# Reading the interface between a minibinder and CheY

The starting design is a 69-residue minibinder that lays two helices, joined by a loop, against the chemotaxis protein CheY from Mesorhizobium. Every structure and outcome here comes from computational prediction, and none is confirmed by experiment.

Target sequence: MEGPKLRDYSILIAEDDYTFALELRDAFVTEGAKVIHPPDTIEDTLDVIMSSSSIDGAVLSVNLQGEATFAAAEHLVRRQIPFVFLESLNSSDIPDSFKGIDRFKKSIDIAHLIEVMESLVSA

Starting design: SEEERLERAVARVKGQVVATFERELAEGKPDTPKGLALKAELRPLNEELMRLSARLREVRARNAAARGE

The predicted pose of the binder on its target:
């Protein structure tokens, strides 16, 4: 059995569905990650990104409380923090400037999401 | 106003959601009987919060349009 896939990495999860946020946290913590839970707004997500020096990767819903999170995504790119987008049926269109950023529907198998995140943060 | 009533309702339900969420986190292990009960308690609260938040956004958009759009 391999060791934890995300041991000692700090992962930001920005998701306003608290039930789904718990599912993500449980899976990531099981793989050894330290999970950072911002409040469920874009403003508070930005505050966490700008104040924390130890974010290794992020899972970012395209919208929080109906507002697009692209300002937060811009800061993650500037800080060279790898991340993925989570989309729902009603998500804002992702601008072409984020063309190289992985994007997944929220129906994604969480084990697969963890594998992608492991690849991104360990690169 | 409808906006003010929704703002108070959202704040109240969000308080319940956050409190339940934090109690579940404090269990440490996700599979304990208490942790599972808290997740089950959280699900309907979270659904209500999402419903109220969506309604509040609709009302705010409508009011902003009427005001100076």
């Amino acid at each position: 059995m391999e060791g934890p896939k995300l041991r000692d990495y700090s992962i930001l999860i920005a998701e306003d569905d608290y039930t789904f946020a718990l599912e993500l946290r449980d899976a990531f913590v099981t793989e050894g990650a330290k999970v950072i839970h911002p409040p469920d707004t874009i403003e508070d997500t930005l505050d966490v990104i700008m104040s924390s020096s130890s974010i290794d990767g992020a899972v970012l819903s395209v919208n929080l409380q109906g507002e697009a999170t692209f300002a937060a995504a811009e800061h993650l790119v500037r800080r060279q923090i790898p991340f993925v987008f989570l989309e729902s049926l009603n998500s804002s269109d992702i601008p072409d400037s984020f063309k190289g950023i992985d994007r997944f529907k929220k129906s994604i198998d969480i084990a697969h999401l963890i594998e992608v995140m492991e690849s991104l943060v360990s690169a | 106003s409808e906006e003010e009533r929704l703002e108070r309702a959202v704040a109240r339900v969000k308080g319940q959601v956050v409190a339940t969420f934090e109690r579940e986190l404090a269990e440490g292990k996700p599979d304990t009987p208490k942790g599972l009960a808290l997740k089950a308690e959280l699900r309907p609260l979270n659904e209500e919060l999402m419903r109220l938040s969506a309604r509040l956004r609709e009302v705010r958009a409508r009011n902003a349009a009427a005001r100076g759009e």

Binder residues Val17, Phe21, Leu42 and Asn46 gather around target Tyr18, with Phe21 and Leu42 also reaching target Leu22. Binder Lys14 and Lys39 form salt bridges with target Asp40 and Asp26, respectively. Each candidate below is built from, and compared with, the best design so far, called the template.

## 1. L25P/S53R

The first candidate carries L25P/S53R, and its predicted binding is stronger than the starting design's. Binder Ser53 only grazes target Gln65, whereas arginine hydrogen-bonds to it and forms a salt bridge with target Asp40. Pro25 gives up most of leucine's packing against target Arg25, so the arginine seems the likelier contributor, though neither is tested alone. Both replacements enter the template.

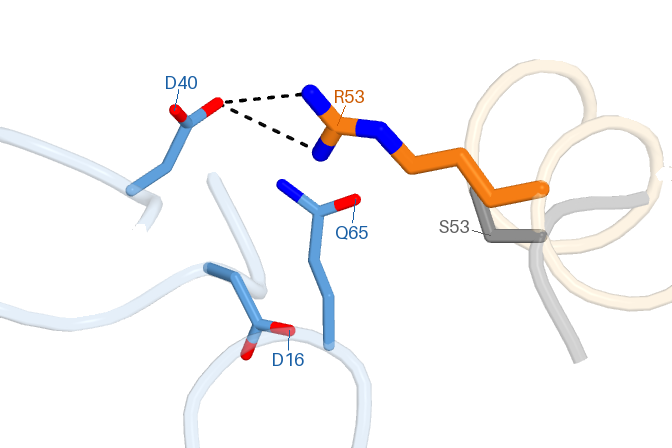
S53R, with the old side chain in gray, the new one in orange, and target Asp16, Asp40 and Gln65 in blue. The close-ups each come from a single predicted structure, whose polar contacts are dashed; some don't hold up in repeat predictions, and the text doesn't count them.

## 2. E24I/R43M

With E24I/R43M, the binder is expected to bind more readily. Binder Glu24 has no stable partner in the template, while isoleucine rests on target Leu22, a plausible hydrophobic match, and hydrogen-bonds through its backbone to target Arg25. Position 43 only brushes target Thr19 either way. Both replacements are carried forward.

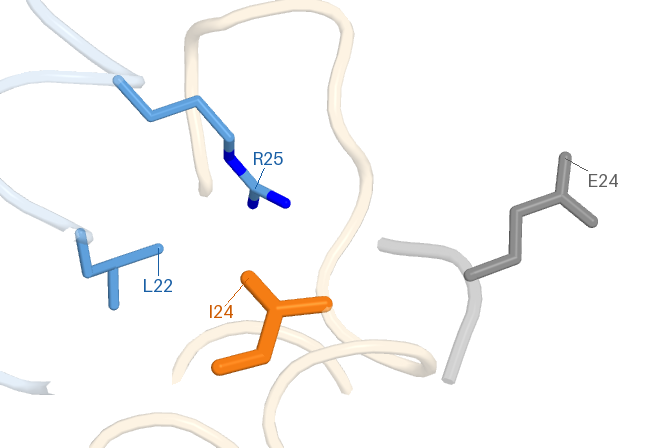
E24I beside target Leu22 and Arg25, with the old binder overlaid on the new pose.

## 3. I24T/L49R

Modeling suggests that I24T/L49R greatly loosens binding. In the template, Ile24 covers target Leu22 and Leu49 covers target Tyr18. Polar side chains may suit these surfaces poorly, but the candidate cannot be placed reliably, so its contacts are unknown.

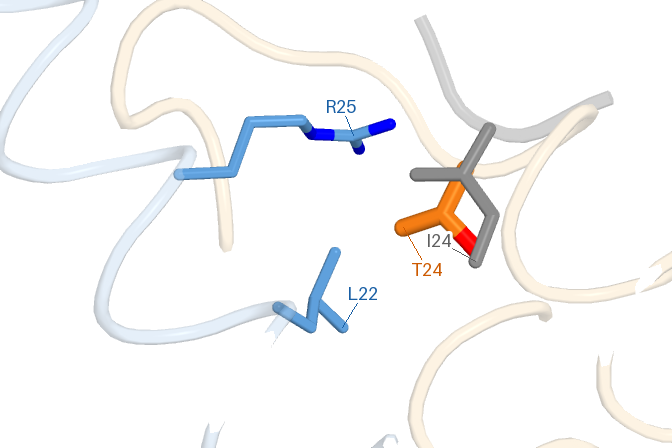
I24T with target Leu22 and Arg25.

## 4. F21D/K39M

The F21D/K39M change hurts predicted binding severely, and no trustworthy pose emerges. Binder Phe21 normally lies against target Tyr18, Ala21, Leu22, Arg25 and Pro38, a surface that a short, charged aspartate probably cannot cover. Methionine also cannot keep Lys39's salt bridge to target Asp26.

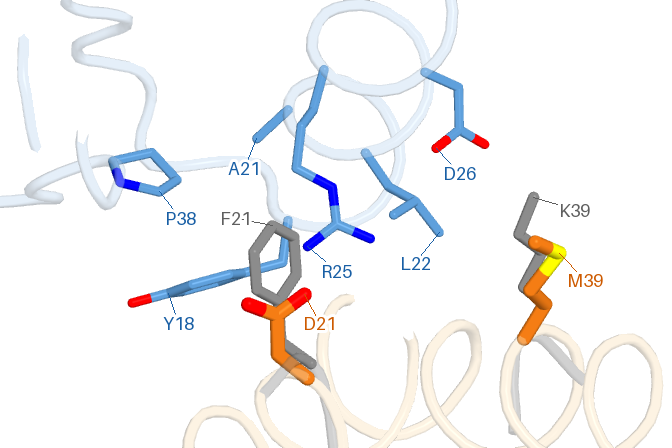
F21D/K39M overlaid on the earlier pose, with target Tyr18, Leu22, Arg25 and Asp26.

## 5. K39M/R57Y

For K39M/R57Y, computed binding is far weaker than the template's. Binder Met39 still touches target Leu22 but has no charge to pair with target Asp26, and Tyr57 loses arginine's contact with target Gln65. Either loss could matter, and a new hydrogen bond from binder Lys29 to target Thr30 does not appear to compensate.

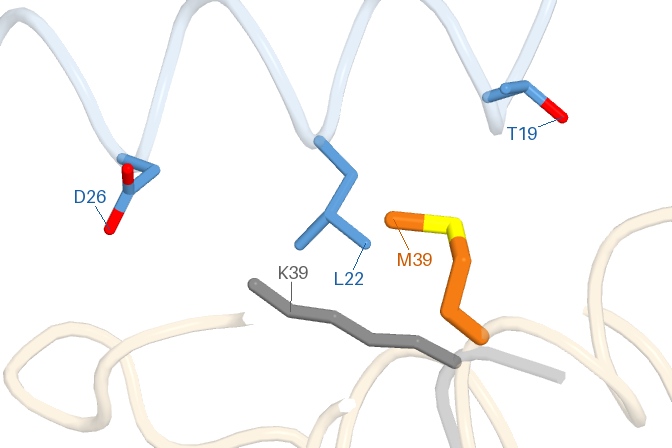
K39M near target Thr19, Leu22 and Asp26.

## 6. V18L/I24E/R53W

Given V18L/I24E/R53W, the binder is predicted to bind much less readily. Its Leu18 meets target Tyr18 as valine does, but Glu24 leaves target Leu22 for Arg25. Binder Trp53 spreads over target Asp16, Asp40 and Gln65 without forming a salt bridge. Lost hydrophobic cover and lost charge pairing may both contribute.

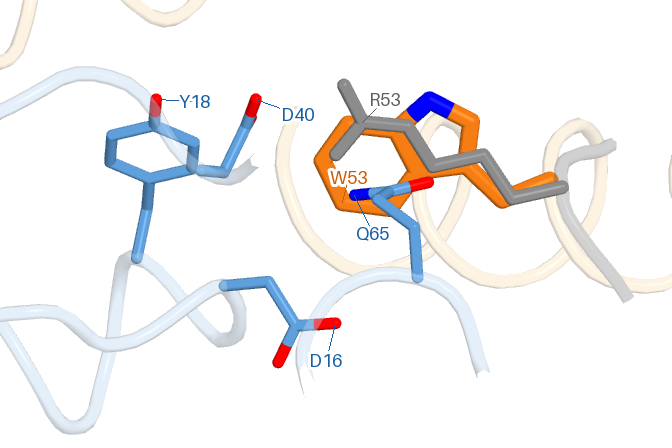
R53W among target Asp16, Tyr18, Asp40 and Gln65.

## 7. M43N/R53T

The modeled complex suggests that M43N/R53T loosens binding. Binder Asn43 gains a hydrogen bond to target Thr19, while Thr53 keeps the one to target Gln65 but loses the salt bridge to target Asp40. An added hydrogen bond need not be a net gain, since both partners must give up bonds to water.

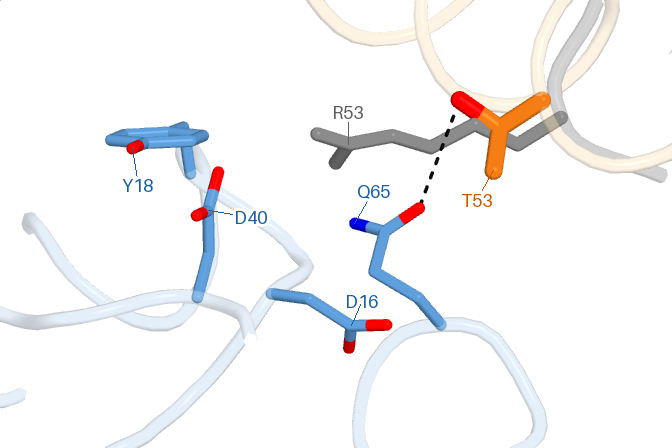
R53T with target Asp16, Tyr18, Asp40 and Gln65.

## 8. A26Y/N46K

The A26Y/N46K change badly hurts predicted binding and leaves the pose uncertain. In the template, Asn46 hydrogen-bonds to target Asp17, Thr19 and the backbone of Tyr18. Its compact amide both donates and accepts hydrogen bonds, which lysine cannot mimic. Tyrosine might also crowd the spot where binder Ala26 meets target Arg25.

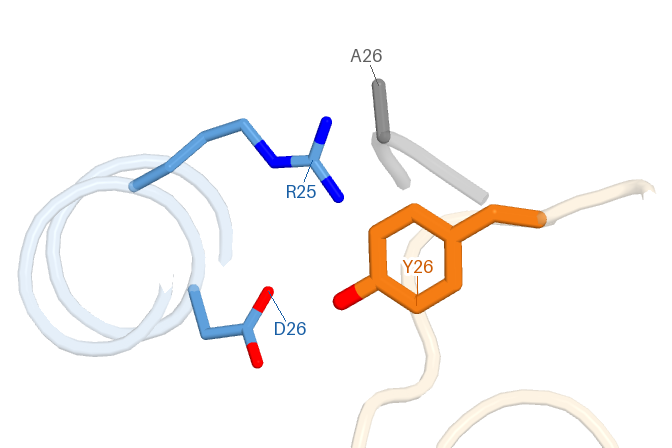
A26Y overlaid on the earlier pose, beside target Arg25 and Asp26.

## 9. P25V/K29L/G35R

Next comes P25V/K29L/G35R, whose predicted binding is far stronger than the template's. Binder Lys29 and Gly35 have no lasting target contacts, but Leu29 settles against target Asp26 and Val29, and Arg35 forms a salt bridge with that same aspartate. Binder Val25 packs against target Arg25, where proline offers a backbone hydrogen bond. The gain plausibly comes from engaging more of this target helix. All three replacements join the template.

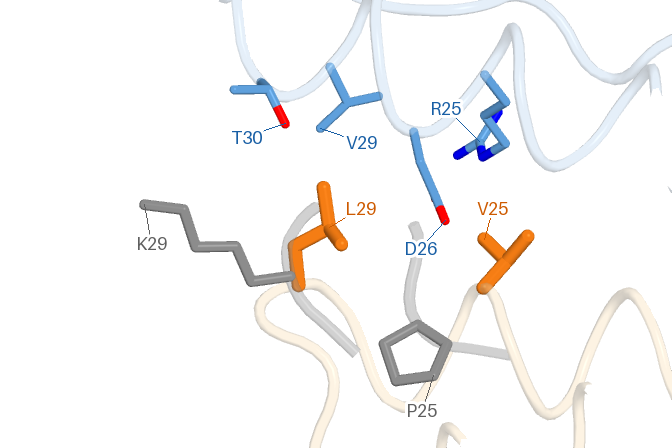
K29L and P25V along target Arg25, Asp26, Val29 and Thr30.

## 10. L42M/N46H/L49F

With L42M/N46H/L49F, the binder is expected to bind far less readily. Its His46 keeps a hydrogen bond to target Asp17 but loses those to Thr19 and the Tyr18 backbone. Binder Met42 shifts from target Tyr18 to Thr19, while Phe49 stays on the tyrosine. Binder Arg53 also trades target Asp40 for Asp16, suggesting that the replacements disturb a closely fitted region.

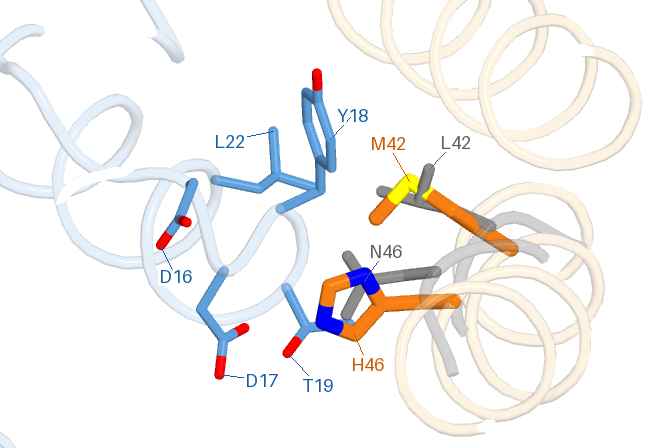
N46H and L42M around target Asp17, Tyr18, Thr19 and Leu22.

## 11. V18R/N46T/M50Q

Modeling indicates that V18R/N46T/M50Q loosens binding. Binder Arg18 adds a hydrogen bond to target Tyr18, but Thr46 reaches only target Thr19, and Gln50 loses most of methionine's contact with target Asp17. Threonine may be too short to span asparagine's network.

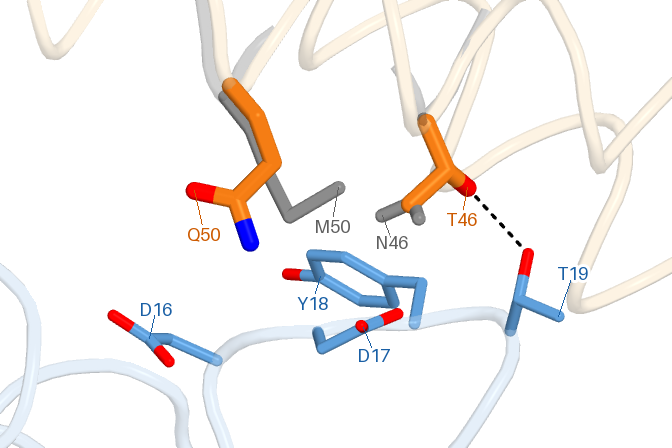
N46T and M50Q facing target Asp16, Asp17, Tyr18 and Thr19.

## 12. M50K/R53G

The M50K/R53G change is roughly neutral for predicted binding. Binder Gly53 loses arginine's contacts with target Asp40 and Gln65, while Lys50 turns packing against target Asp17 into a salt bridge. One charge pair may offset the loss of another on this acidic patch. The template stays unchanged.

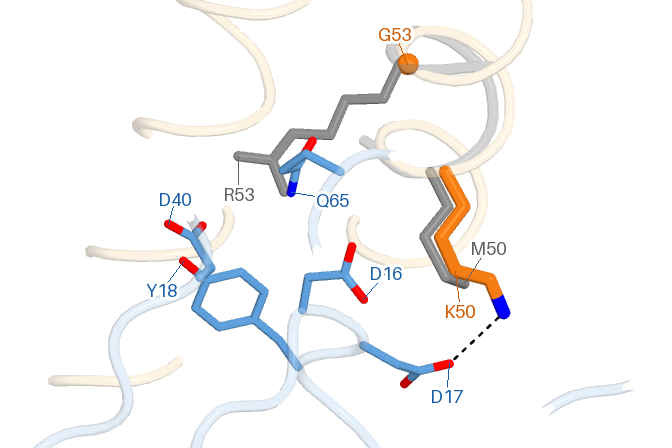
R53G and M50K near target Asp17, Asp40 and Gln65.

## 13. K14Y/R57K

For K14Y/R57K, computed binding is about on par with the template's. Binder position 14 exchanges its salt bridge to target Asp40 for packing and a hydrogen bond with target Tyr18, perhaps an even trade. Binder Lys57 leaves target Gln65 and only skims Gly66. Neither replacement is kept.

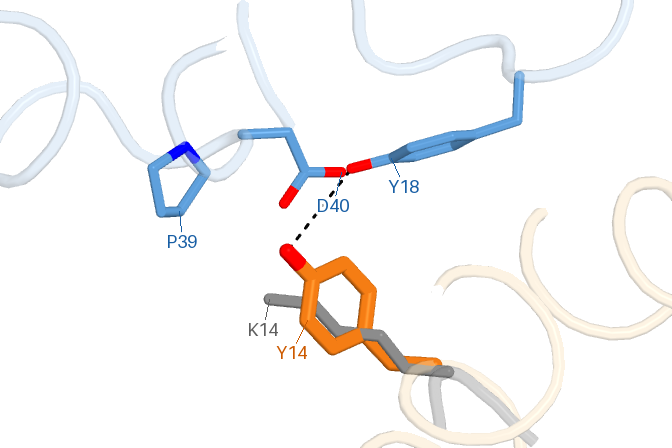
K14Y beside target Tyr18, Pro39 and Asp40.

## 14. F21Y/K39E/M50T

Carrying F21Y/K39E/M50T, the binder is predicted to bind much less readily. Its Tyr21 retains most of phenylalanine's contacts, but Glu39 puts a negative charge beside target Asp26, making repulsion a reasonable suspect. Binder Thr50 also loses target Asp17, and Leu29 loses its packing, so the blame cannot be assigned cleanly.

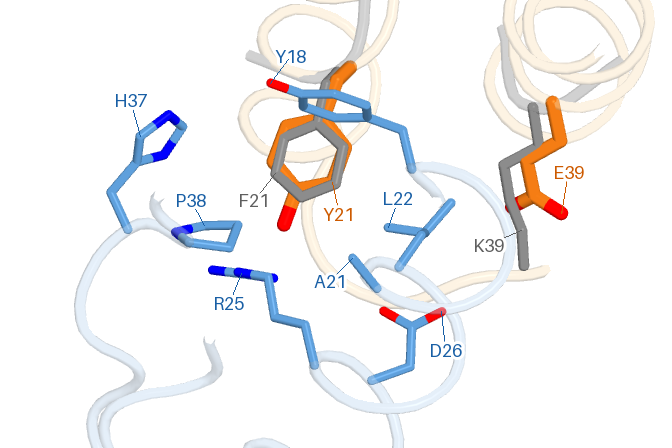
F21Y and K39E with target Tyr18, Leu22, Asp26 and His37.

## 15. K39E/L42E

The prediction is that K39E/L42E sharply loosens binding, with no dependable pose. Judging from the template, one glutamate would face target Asp26 and the other would replace hydrophobic packing against target Tyr18. Both look unfavorable for a binder approaching an acidic surface.

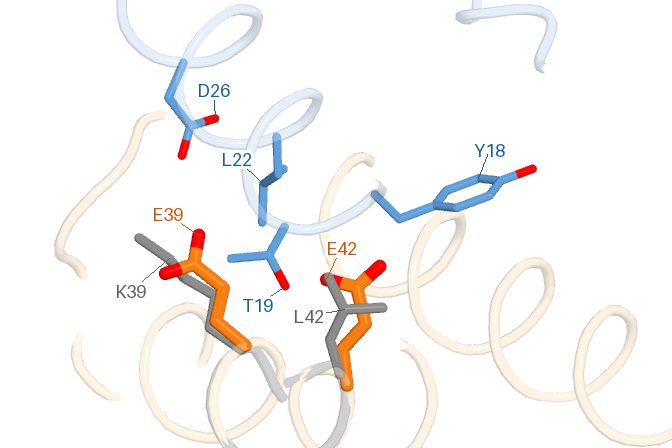
K39E/L42E overlaid on the earlier pose, with target Tyr18, Thr19, Leu22 and Asp26.

## 16. L29F/L49E

The L29F/L49E change hurts modeled binding. Binder Phe29 keeps contact with target Asp26 but misses Val29, and Glu49 scarcely reaches target Tyr18. Leucine may fit both surfaces better, although binder Arg53 also switches from target Asp40 to Asp16 and loses its hydrogen bond to Gln65.

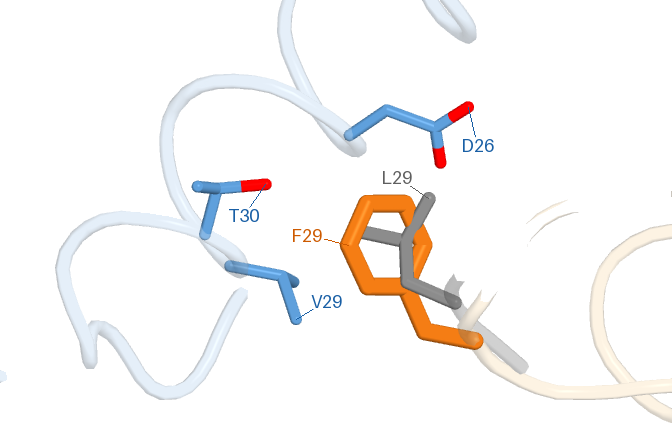
L29F near target Asp26, Val29 and Thr30.

## 17. K14N/V25W/R57T

This candidate carries K14N/V25W/R57T, and its predicted binding is weaker than the template's. Binder Trp25 extends beyond target Arg25 to Val35, Ile36, His37 and Pro38. However, binder positions 14 and 53 both lose their salt bridges to target Asp40, and Thr57 loses target Gln65. The broader packing apparently does not repay those losses.

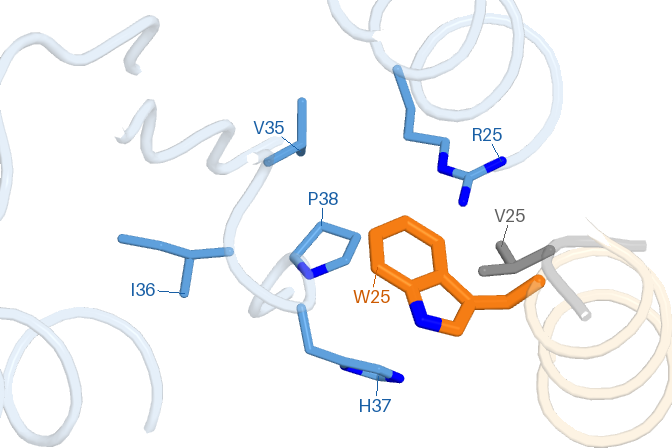
V25W against target Arg25, Val35, Ile36, His37 and Pro38.

## 18. K14R/M43K

With K14R/M43K, the binder is expected to bind much as before. Its Arg14 preserves the salt bridge to target Asp40, and position 43 remains at the fringe of target Thr19. Binder Lys39 loses its bridge to target Asp26, perhaps tolerably because binder Arg35 still supplies one. The template is retained.

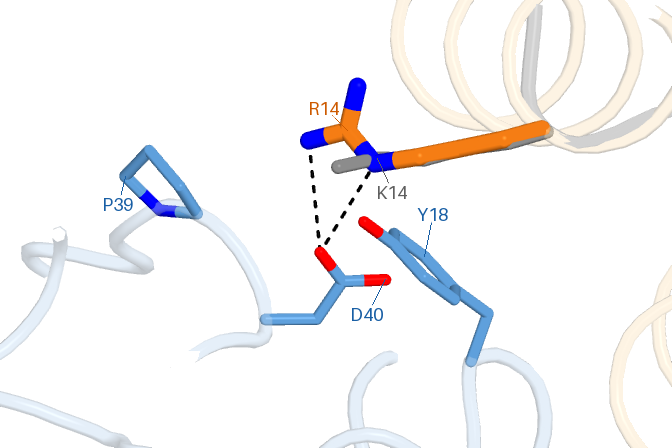
K14R with target Tyr18, Pro39 and Asp40.

## The resulting design and what CheY favors

The best design is candidate 9, which differs from the start by E24I/L25V/K29L/G35R/R43M/S53R. Its predicted binding is far stronger than the starting design's, and its interface is modeled with confidence.

Final design: SEEERLERAVARVKGQVVATFERIVAEGLPDTPKRLALKAELMPLNEELMRLRARLREVRARNAAARGE

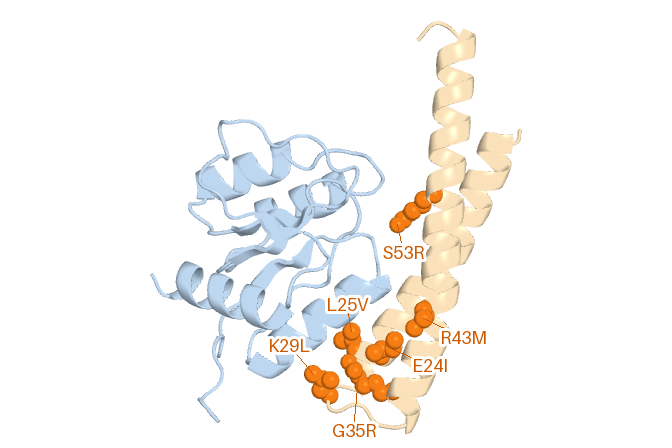
The final complex, with the target in pale blue, the binder in pale orange and side chains that differ from the start as orange spheres.

Because replacements come in groups, preferences at single positions are inferences. The predictions favor a hydrophobic center over target Tyr18 and Leu22, supplied by binder Val17, Val18, Phe21, Ile24, Leu42 and Leu49. Binder Val25 and Leu29 extend that packing to target Arg25 and Val29. At binder position 46 they favor asparagine, which hydrogen-bonds across target Asp17, Tyr18 and Thr19.

Around this center, they favor positive side chains: binder Arg35 and Lys39 at target Asp26, and binder Lys14 and Arg53 at target Asp40. The latter site looks more adaptable, since either bridge can go when another contact appears nearby. The predictions argue against acidic residues at binder position 39, charged or polar replacements at 21, 24, 42 and 49, replacing Asn46, and adding bulk at the expense of existing polar contacts.